The chemical problem at this site on the glycerol-3-phosphate regulon repressor from Pseudomonadota is how to cover nonpolar side chains on helices and strands while also satisfying backbone hydrogen bonds and nearby charges. Every structure here is computed, and each outcome reflects a prediction about the interface, not a measured affinity.

Target sequence: MLTSQRKKIILEKLAQDGQVLAKQLSEMFGLSEDTLRRDLRELDSEGLLQRVHGGALPVSPAIGTFAERNGQESAAKRAIAKAAAAMIIPGQVVIIDGGTTSAELVKQLPPTLEATIVTHSPSVAVGLVEHPKVEVILIGGRLYKHSIVSVGAAAVEAMSHIRADIYFMA

Starting binder: MRRVEPERIEVPDAPFPLYVFPLYDNGRRRYLVIRRIGDDYEVEVDDDGVVTVYRDDVEVMRRRLRR

Predicted complex (target, then binder):
């Protein structure tokens, strides 16, 4: 049995039962507890479960409430936005691509960020309204409503004149 | 408090690496890609975490993310 297939079965059992024990997995697969503990360690490092003494618990979706899962995702997005903002030298020009993920991430950027942000996404631009040290340049054009971005020749032309230091794409 | 570290990906013949942060949005796996390389590069990340980089529409790199 391939290790990737075994890990998939472990995650399925975890989702069904709400927990797994290394001893139970060892008996189920006919492998040493050390082998299964290694699998659990690898899955934990991948963020797919949470190790505990003797086994594992689900990270969020199997045991957490909807509010707890949303809170964990927001905290992670905030940490990522902080780390990403640290890659910007104050005053640089940053292009941020459109999409719902980018729009949520920009809301989590630290209020101390000093940058010019260029975007063809009204949603990204709106998410930056409360960032006092960010200058926002919204590229206009025809609105493609499915992804809420400016498209067309005018938008392409405007973007072609921007020399950015960093691009964020989500 | 765990530190959030992106995966650094070297792109052949490019002057700067890519940085990729994996994340969850509405329970779905997503990726934030940060690049300093110019507009003649295109970067794709699929649902399995495979990064593909094109220069002028020619694939120049393909790599699976660790996360």
């Amino acid at each position: 049995m391939l290790t990737s297939q075994r890990k998939k079965i472990i995650l399925e059992k975890l989702a069904q039962d709400g927990q797994v024990l290394a001893k139970q997995l060892s008996e189920m697969f006919g492998l040493s507890e050390d082998t299964l503990r290694r699998d659990l360690r690898e899955l934990d490092s991948e963020g797919l479960l949470q190790r505990v003494h003797g086994g594992a618990l689900p990270v969020s979706p199997a045991i957490g409430t909807f509010a707890e899962r949303n809170g964990q995702e927001s905290a992670a997005k905030r940490a990522i936005a902080k780390a990403a903002a640290a890659m910007i030298i104050p005053g640089q020009v940053v292009i941020i691509d459109g999409g719902t993920t980018s729009a949520e991430l920009v809301k989590q950027l630290p209020p101390t960020l000093e940058a010019t942000i260029v975007t063809h996404s009204p949603s990204v631009a709106v998410g930056l309204v409360e960032h006092p040290k960010v200058e926002v340049i919204l590229i206009g054009g025809r609105l493609y409503k499915h992804s809420i971005v400016s498209v067309g020749a005018a938008a392409v032309e405007a973007m072609s004149h921007i020399r950015a230091d960093i691009y964020f794409m989500a | 408090m765990r530190r959030v570290e992106p995966e650094r990906i070297e792109v052949p013949d490019a002057p700067f690496p890519l940085y990729v942060f994996p994340l969850y949005d509405n329970g779905r796996r997503r990726y934030l890609v940060i690049r300093r390389i110019g507009d003649d590069y295109e970067v794709e990340v699929d649902d399995d975490g495979v990064v593909t980089v094109y220069r002028d529409d020619v694939e120049v790199m393909r790599r699976r993310l660790r996360r």

In the starting model, the binder's second strand lays Y19, F21 and L23 across a helical face that includes target I80 and M87. Its third strand pairs with the target backbone at Y167 and M169. Each step mutates the best design so far and is compared with it.

Step 1 changes N to G at position 26, R to Q at position 30 and V to F at position 33. Bottom line: much poorer predicted binding. No reliable pose emerges. Loop residue N26 had a backbone hydrogen bond to target E73. On the third strand, R30 bonded to target T101 and V33 paired with target M169. Phenylalanine may crowd that pairing, but the mutations cannot be separated.

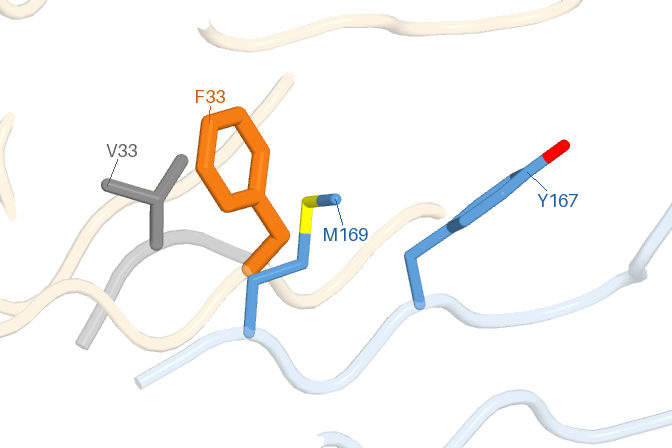
V to F at binder position 33 near target Y167 and M169, with the old side chain gray, the new one orange and target residues blue. Here and below, any dashes link polar atoms that lie close in one sampled model; the discussion ignores those that don't recur across predictions.

Step 2 changes R to K at position 35 and D to E at position 47. Effect on the binder's modelled hold: tighter. K35, on the third strand, keeps its backbone bond to target Y167 but loses arginine's packing there, and loop position 47 stays off the target. Binder R36 leaves target I166, while binder I37 gains a backbone bond to target D165 and contact with I95. The longer strand pairing may explain the gain. Both mutations carry forward.

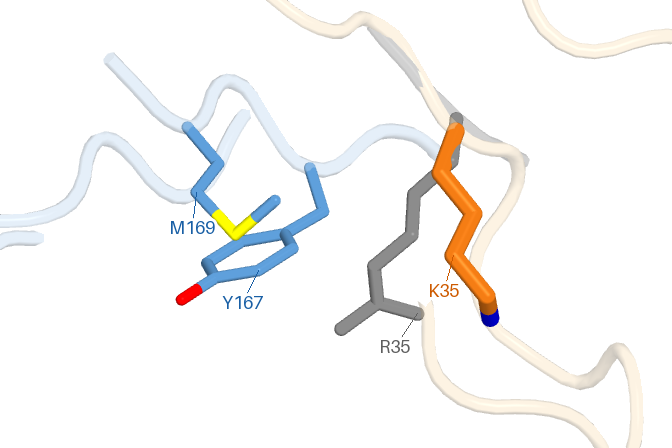
R to K at binder position 35, with target Y167 and M169.

Step 3, D to N at position 13 with I to G at position 37, produces tighter predicted binding. Both lie in loops, and position 13 makes no lasting contact. G37 gives up isoleucine's packing against target I95 and A164 through Y167 but keeps the bond to D165. Binder I34 now reaches target I166 and binder K35 meets target Y167 and M169, although binder F21 leaves target M87. Removing bulk may let the strand settle closer. Both mutations are kept.

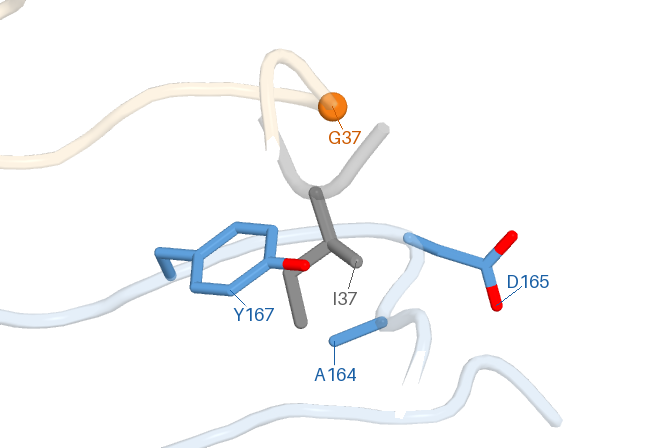
I to G at binder position 37, old binder laid onto the new pose, with target A164, D165 and Y167.

Step 4 mutates D to H at position 25 and I to F at position 34; predicted binding is greatly diminished. The model cannot place this binder with confidence. D25, on the second strand, had a salt bridge to target K77 and a hydrogen bond to T101. I34, on the third, nestled among target A84, M87, I166 and F168. Histidine removes the negative charge, and phenylalanine may fit that recess poorly.

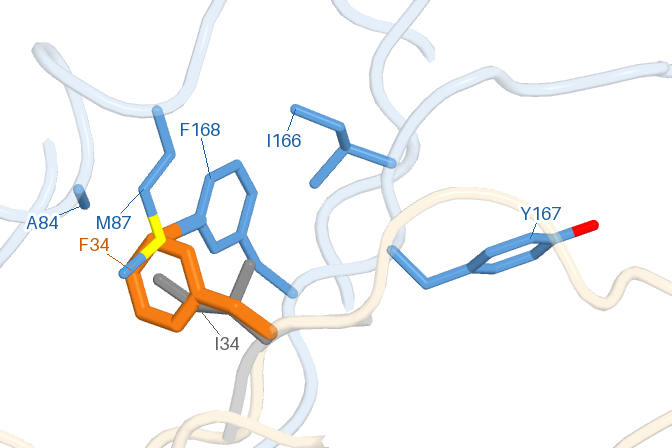
I to F at binder position 34, with target A84, M87, I166, Y167 and F168.

Step 5 changes F to W at position 21 and K to F at position 35. Bottom line: poorer predicted binding. On the second strand, W21 adds target A84 and M87 to phenylalanine's contacts with I80 and A83. F35 keeps its bond and packing with target Y167 but loses M169. That loss may matter, and the wider coverage by tryptophan brings no net benefit.

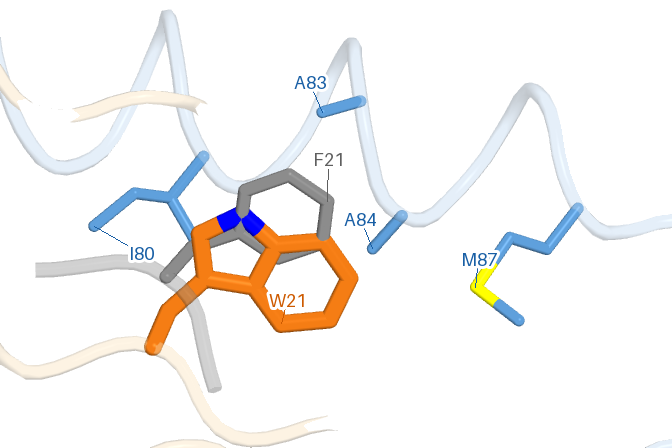
F to W at binder position 21, with target I80, A83, A84 and M87.

Step 6 changes L to I at position 32 and R to E at position 36, both on the third strand. Effect on the modelled hold: far looser. No trustworthy pose remains. L32 rested against target L105 and F168, and R36 bonded to the backbone of target M87. Isoleucine branches closer to the backbone, and glutamate cannot donate that hydrogen bond, so either could be responsible.

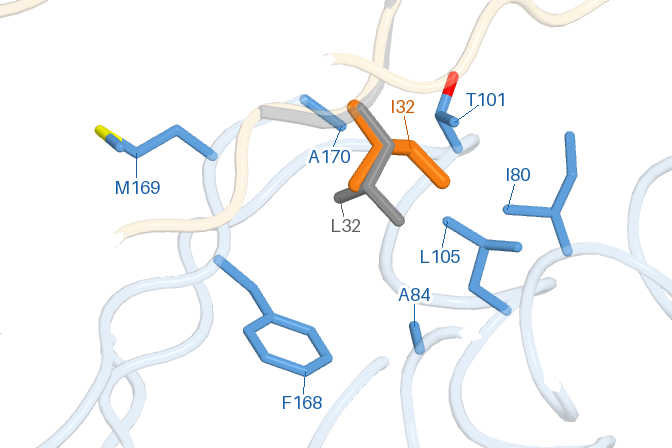
L to I at binder position 32, laid onto the earlier pose, with target residues including L105 and F168.

Step 7, F to W at position 21 with K to I at position 35, produces much looser predicted binding. W21 makes the same contacts as in step 5. I35 keeps the backbone bond and touches target M169 but no longer lies against Y167. Only position 35 differs from step 5, so isoleucine fares worse than phenylalanine alongside W21, perhaps because it has less reach.

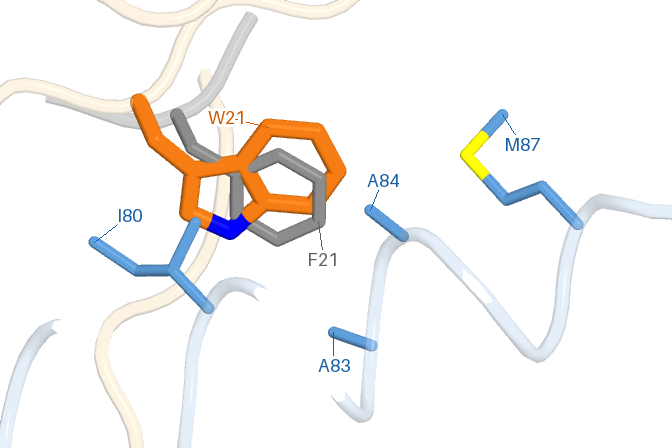
F to W at binder position 21, with target I80, A83, A84 and M87.

Step 8 mutates K to R at position 35, G to I at position 37 and E to D at position 47; predicted binding is sharply diminished. These are all starting residues. I37 again covers target A164 through Y167, but R35 loses target M169 and binder R36 loses target I166, while D47 stays clear. The result supports the earlier mutations as a group.

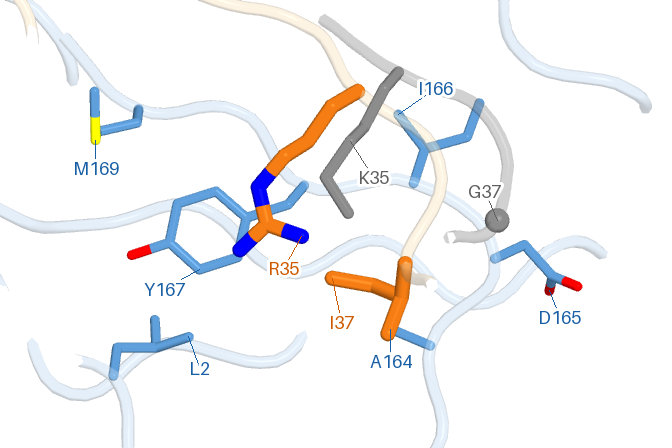
G to I at binder position 37 and K to R at position 35, with target L2, A164 through Y167 and M169.

Step 9 changes Y to H at position 31, E to D at position 42 and D to S at position 46. Bottom line: improved predicted binding. Third-strand position 31 only grazes target M169 and A170 before and after, and the two fourth-strand positions have no persistent contact. Binder L23 gains target L105, but the contacts at the mutated sites do not explain the improvement. All three carry forward.

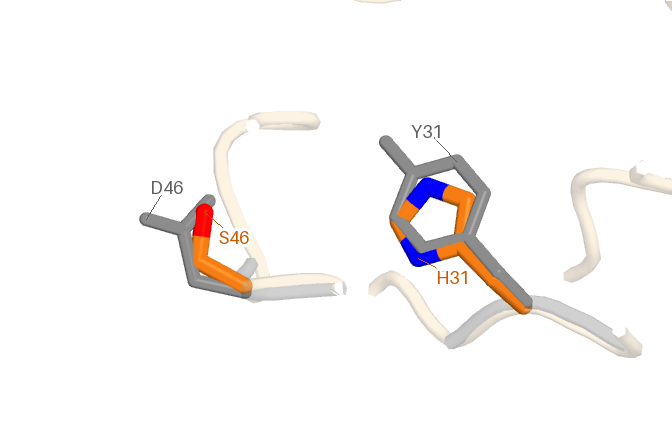
Y to H at binder position 31 and D to S at position 46, old binder laid onto the new pose, with no target residue close enough to draw.

Step 10 changes H to L at position 31 and I to S at position 34. Effect on the modelled hold: far looser. The binder's placement becomes uncertain. H31 had little contact to lose, so the likelier cause is that small, polar serine leaves the recess beside target A84 and F168 unfilled.

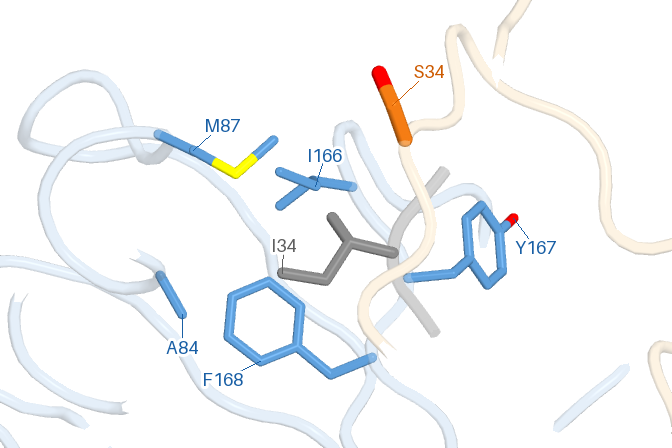
I to S at binder position 34, laid onto the earlier pose, with target A84, M87, I166, Y167 and F168.

Step 11, L to I at position 32 with R to H at position 36, produces much looser predicted binding. The binder adopts a different pose. I32 meets target M169 instead of L105 and F168, and H36 loses arginine's hold on target M87 and I166. Histidine may be too short to reach the M87 backbone.

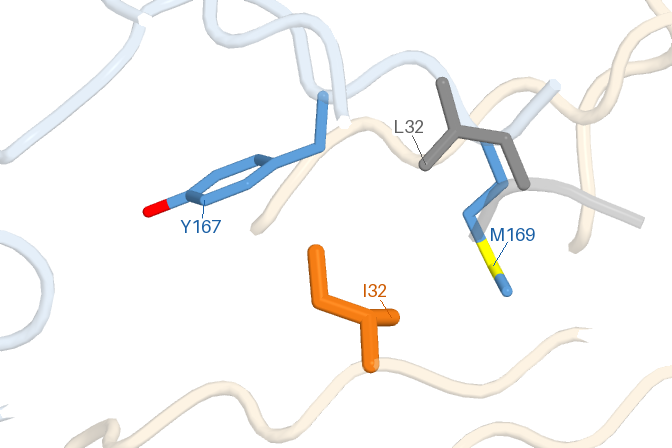
L to I at binder position 32, old binder laid onto the new pose, with target Y167 and M169.

Step 12 mutates Y to F at position 19 and V to M at position 33; predicted binding is greatly diminished. No dependable pose is found. Y19 lay against target M87, and its replacement lacks only the hydroxyl. Methionine, like phenylalanine in step 1, may disturb the pairing with target M169 that compact, strand-favoring valine supports.

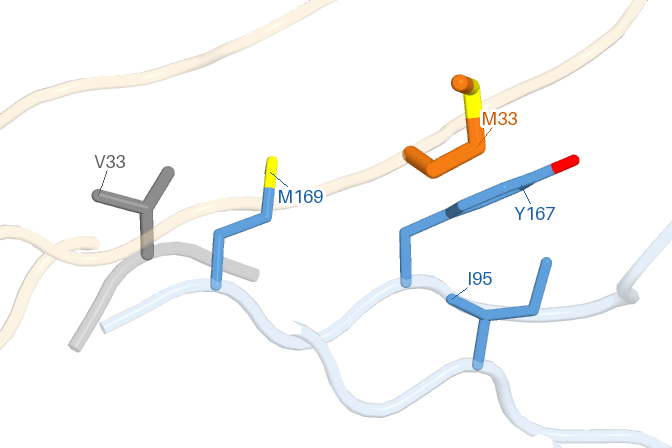
V to M at binder position 33, laid onto the earlier pose, with target I95, Y167 and M169.

Step 13 changes F to G at position 21, L to F at position 23 and G to A at position 37. Bottom line: much poorer predicted binding. The pose shifts, with G21 merely brushing target I80 and F23 trading target K77 and L105 for T101. A37 adds contact with target A164 through I166, but binder I34, K35 and R36 each lose an interaction. Stripping the ring from the helical face is one plausible cause.

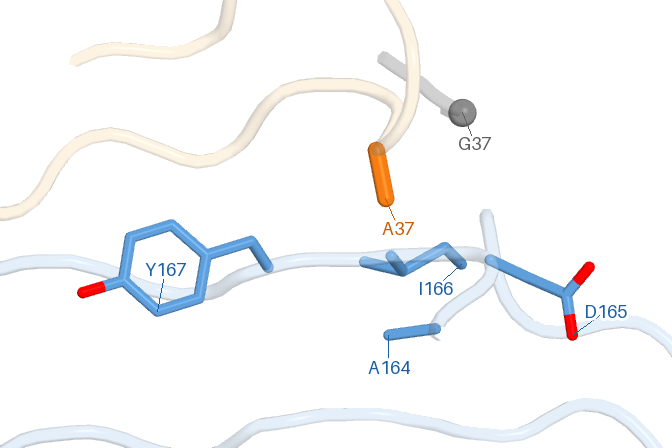
G to A at binder position 37, with target A164, D165, I166 and Y167.

Step 14 changes D to T at position 25, R to G at position 30 and D to R at position 39. Effect on the modelled hold: far looser. The pose is unresolved. Threonine cannot replace the salt bridge to target K77, and glycine has no side chain to rest on target T101. Loop residue D39 had paired with target R163, which arginine would probably repel.

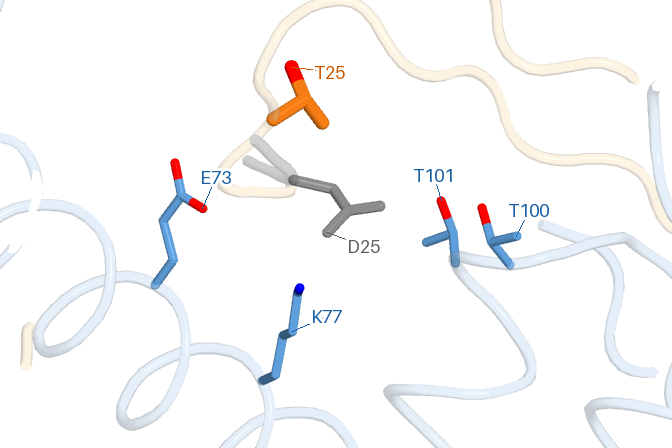
D to T at binder position 25, laid onto the earlier pose, with target E73, K77, T100 and T101.

Step 15, N to L at position 26, I to Q at position 34 and G to A at position 37, produces much looser predicted binding. No convincing pose survives. Glutamine brings an amide to the nonpolar recess by target F168. The other mutations could strain the loops whose backbones bonded to target E73 and D165.

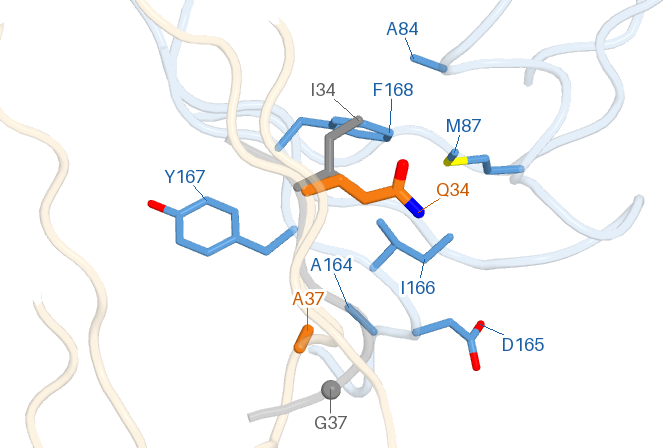
I to Q at binder position 34 and G to A at position 37, with target residues including M87, D165 and F168.

Step 16 mutates Y to F at position 24, I to E at position 34 and D to Y at position 39; predicted binding is sharply diminished. The model settles on no reliable placement. Second-strand Y24 had touched target S60 and E73. Beyond losing that residue's hydroxyl, the binder forfeits the salt bridge to target R163 and offers a charge to the nonpolar recess, which is probably costly.

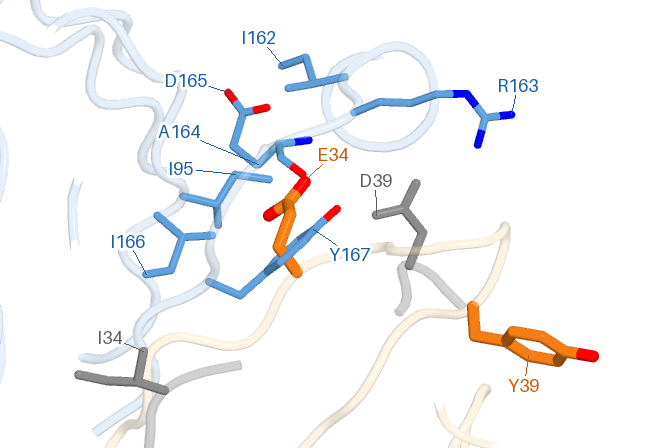
I to E at binder position 34 and D to Y at position 39, laid onto the earlier pose, with target I95 and I162 through Y167.

Step 17 changes Y to R at position 24 and R to Q at position 36. Bottom line: much poorer predicted binding. R24 loses target S60 and touches E73 without forming a salt bridge. Q36 no longer bonds to target M87, perhaps for lack of length. As the pose shifts, binder L23 slides from target K77 and L105 to I80 and T101.

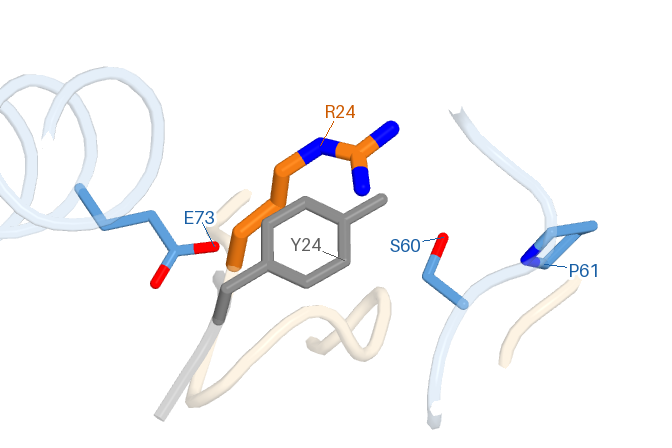
Y to R at binder position 24, with target S60, P61 and E73.

Step 18 changes R to E at position 28, H to F at position 31 and K to V at position 35, all on the third strand. Effect on the modelled hold: far looser. E28 loses a faint contact with target Q50, while F31 and V35 keep their predecessors' contacts. These local changes explain little, but the pose moves: binder L23 leaves target K77 and L105, and binder D25 switches its hydrogen bond from target T101 to T100.

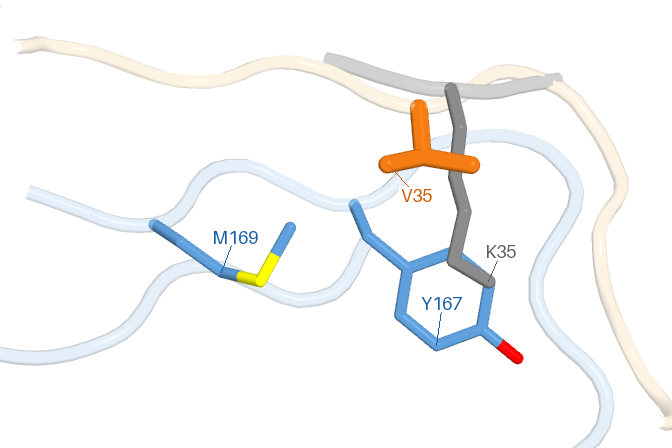
K to V at binder position 35, old binder laid onto the new pose, with target Y167 and M169.

Step 19, R to T at position 30 with L to I at position 32, produces much looser predicted binding. The shorter T30 scarcely reaches target T101. I32 keeps target L105 but exchanges F168 for A170, and binder L23 moves from target L105 to I80. Isoleucine has fared badly here with three different partners, suggesting that leucine's shape matters.

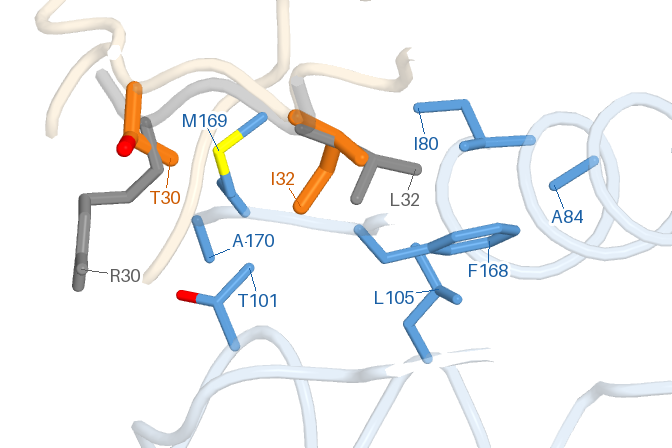
L to I at binder position 32 and R to T at position 30, with target residues including T101, L105 and F168.

The best design overall comes from step 9, carries the mutations of steps 2, 3 and 9, and is predicted to bind far better than the start.

Final binder: MRRVEPERIEVPNAPFPLYVFPLYDNGRRRHLVIKRGGDDYDVEVSEDGVVTVYRDDVEVMRRRLRR

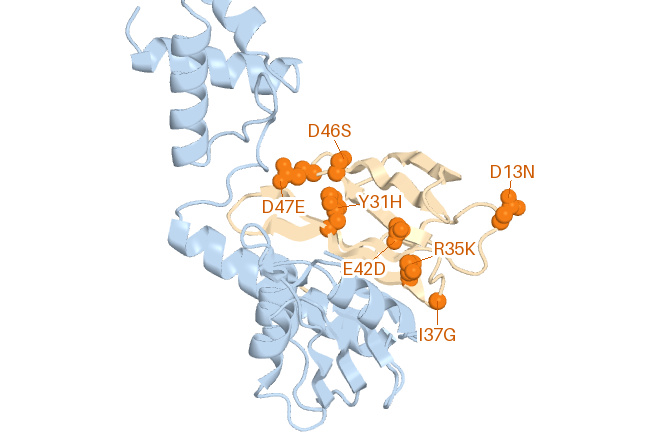
The final complex, with the target pale blue, the binder pale orange and side chains that differ from the start as orange spheres.

Because mutations always come in groups, preferences at single positions remain inferences. The predictions favor a binder strand that pairs with target M169, Y167 and D165 through positions 33, 35 and 37, using compact valine, flexible lysine and glycine. Between them, binder I34 fills the recess formed by target A84, M87, I166 and F168, and binder L32 covers target L105 and F168. Binder Y19, F21 and L23 supply aromatic and aliphatic cover for the helices, and Y24 lies against target S60 and E73.

Around this core, the predictions favor aspartates at binder positions 25 and 39, facing target K77 and R163, and long arginines at 30 and 36, reaching target T101 and the M87 backbone. They disfavor polar or aromatic residues at binder position 34, larger ones at 33, branching next to the backbone at 32 or 35, added bulk at 37, and loss of either salt bridge.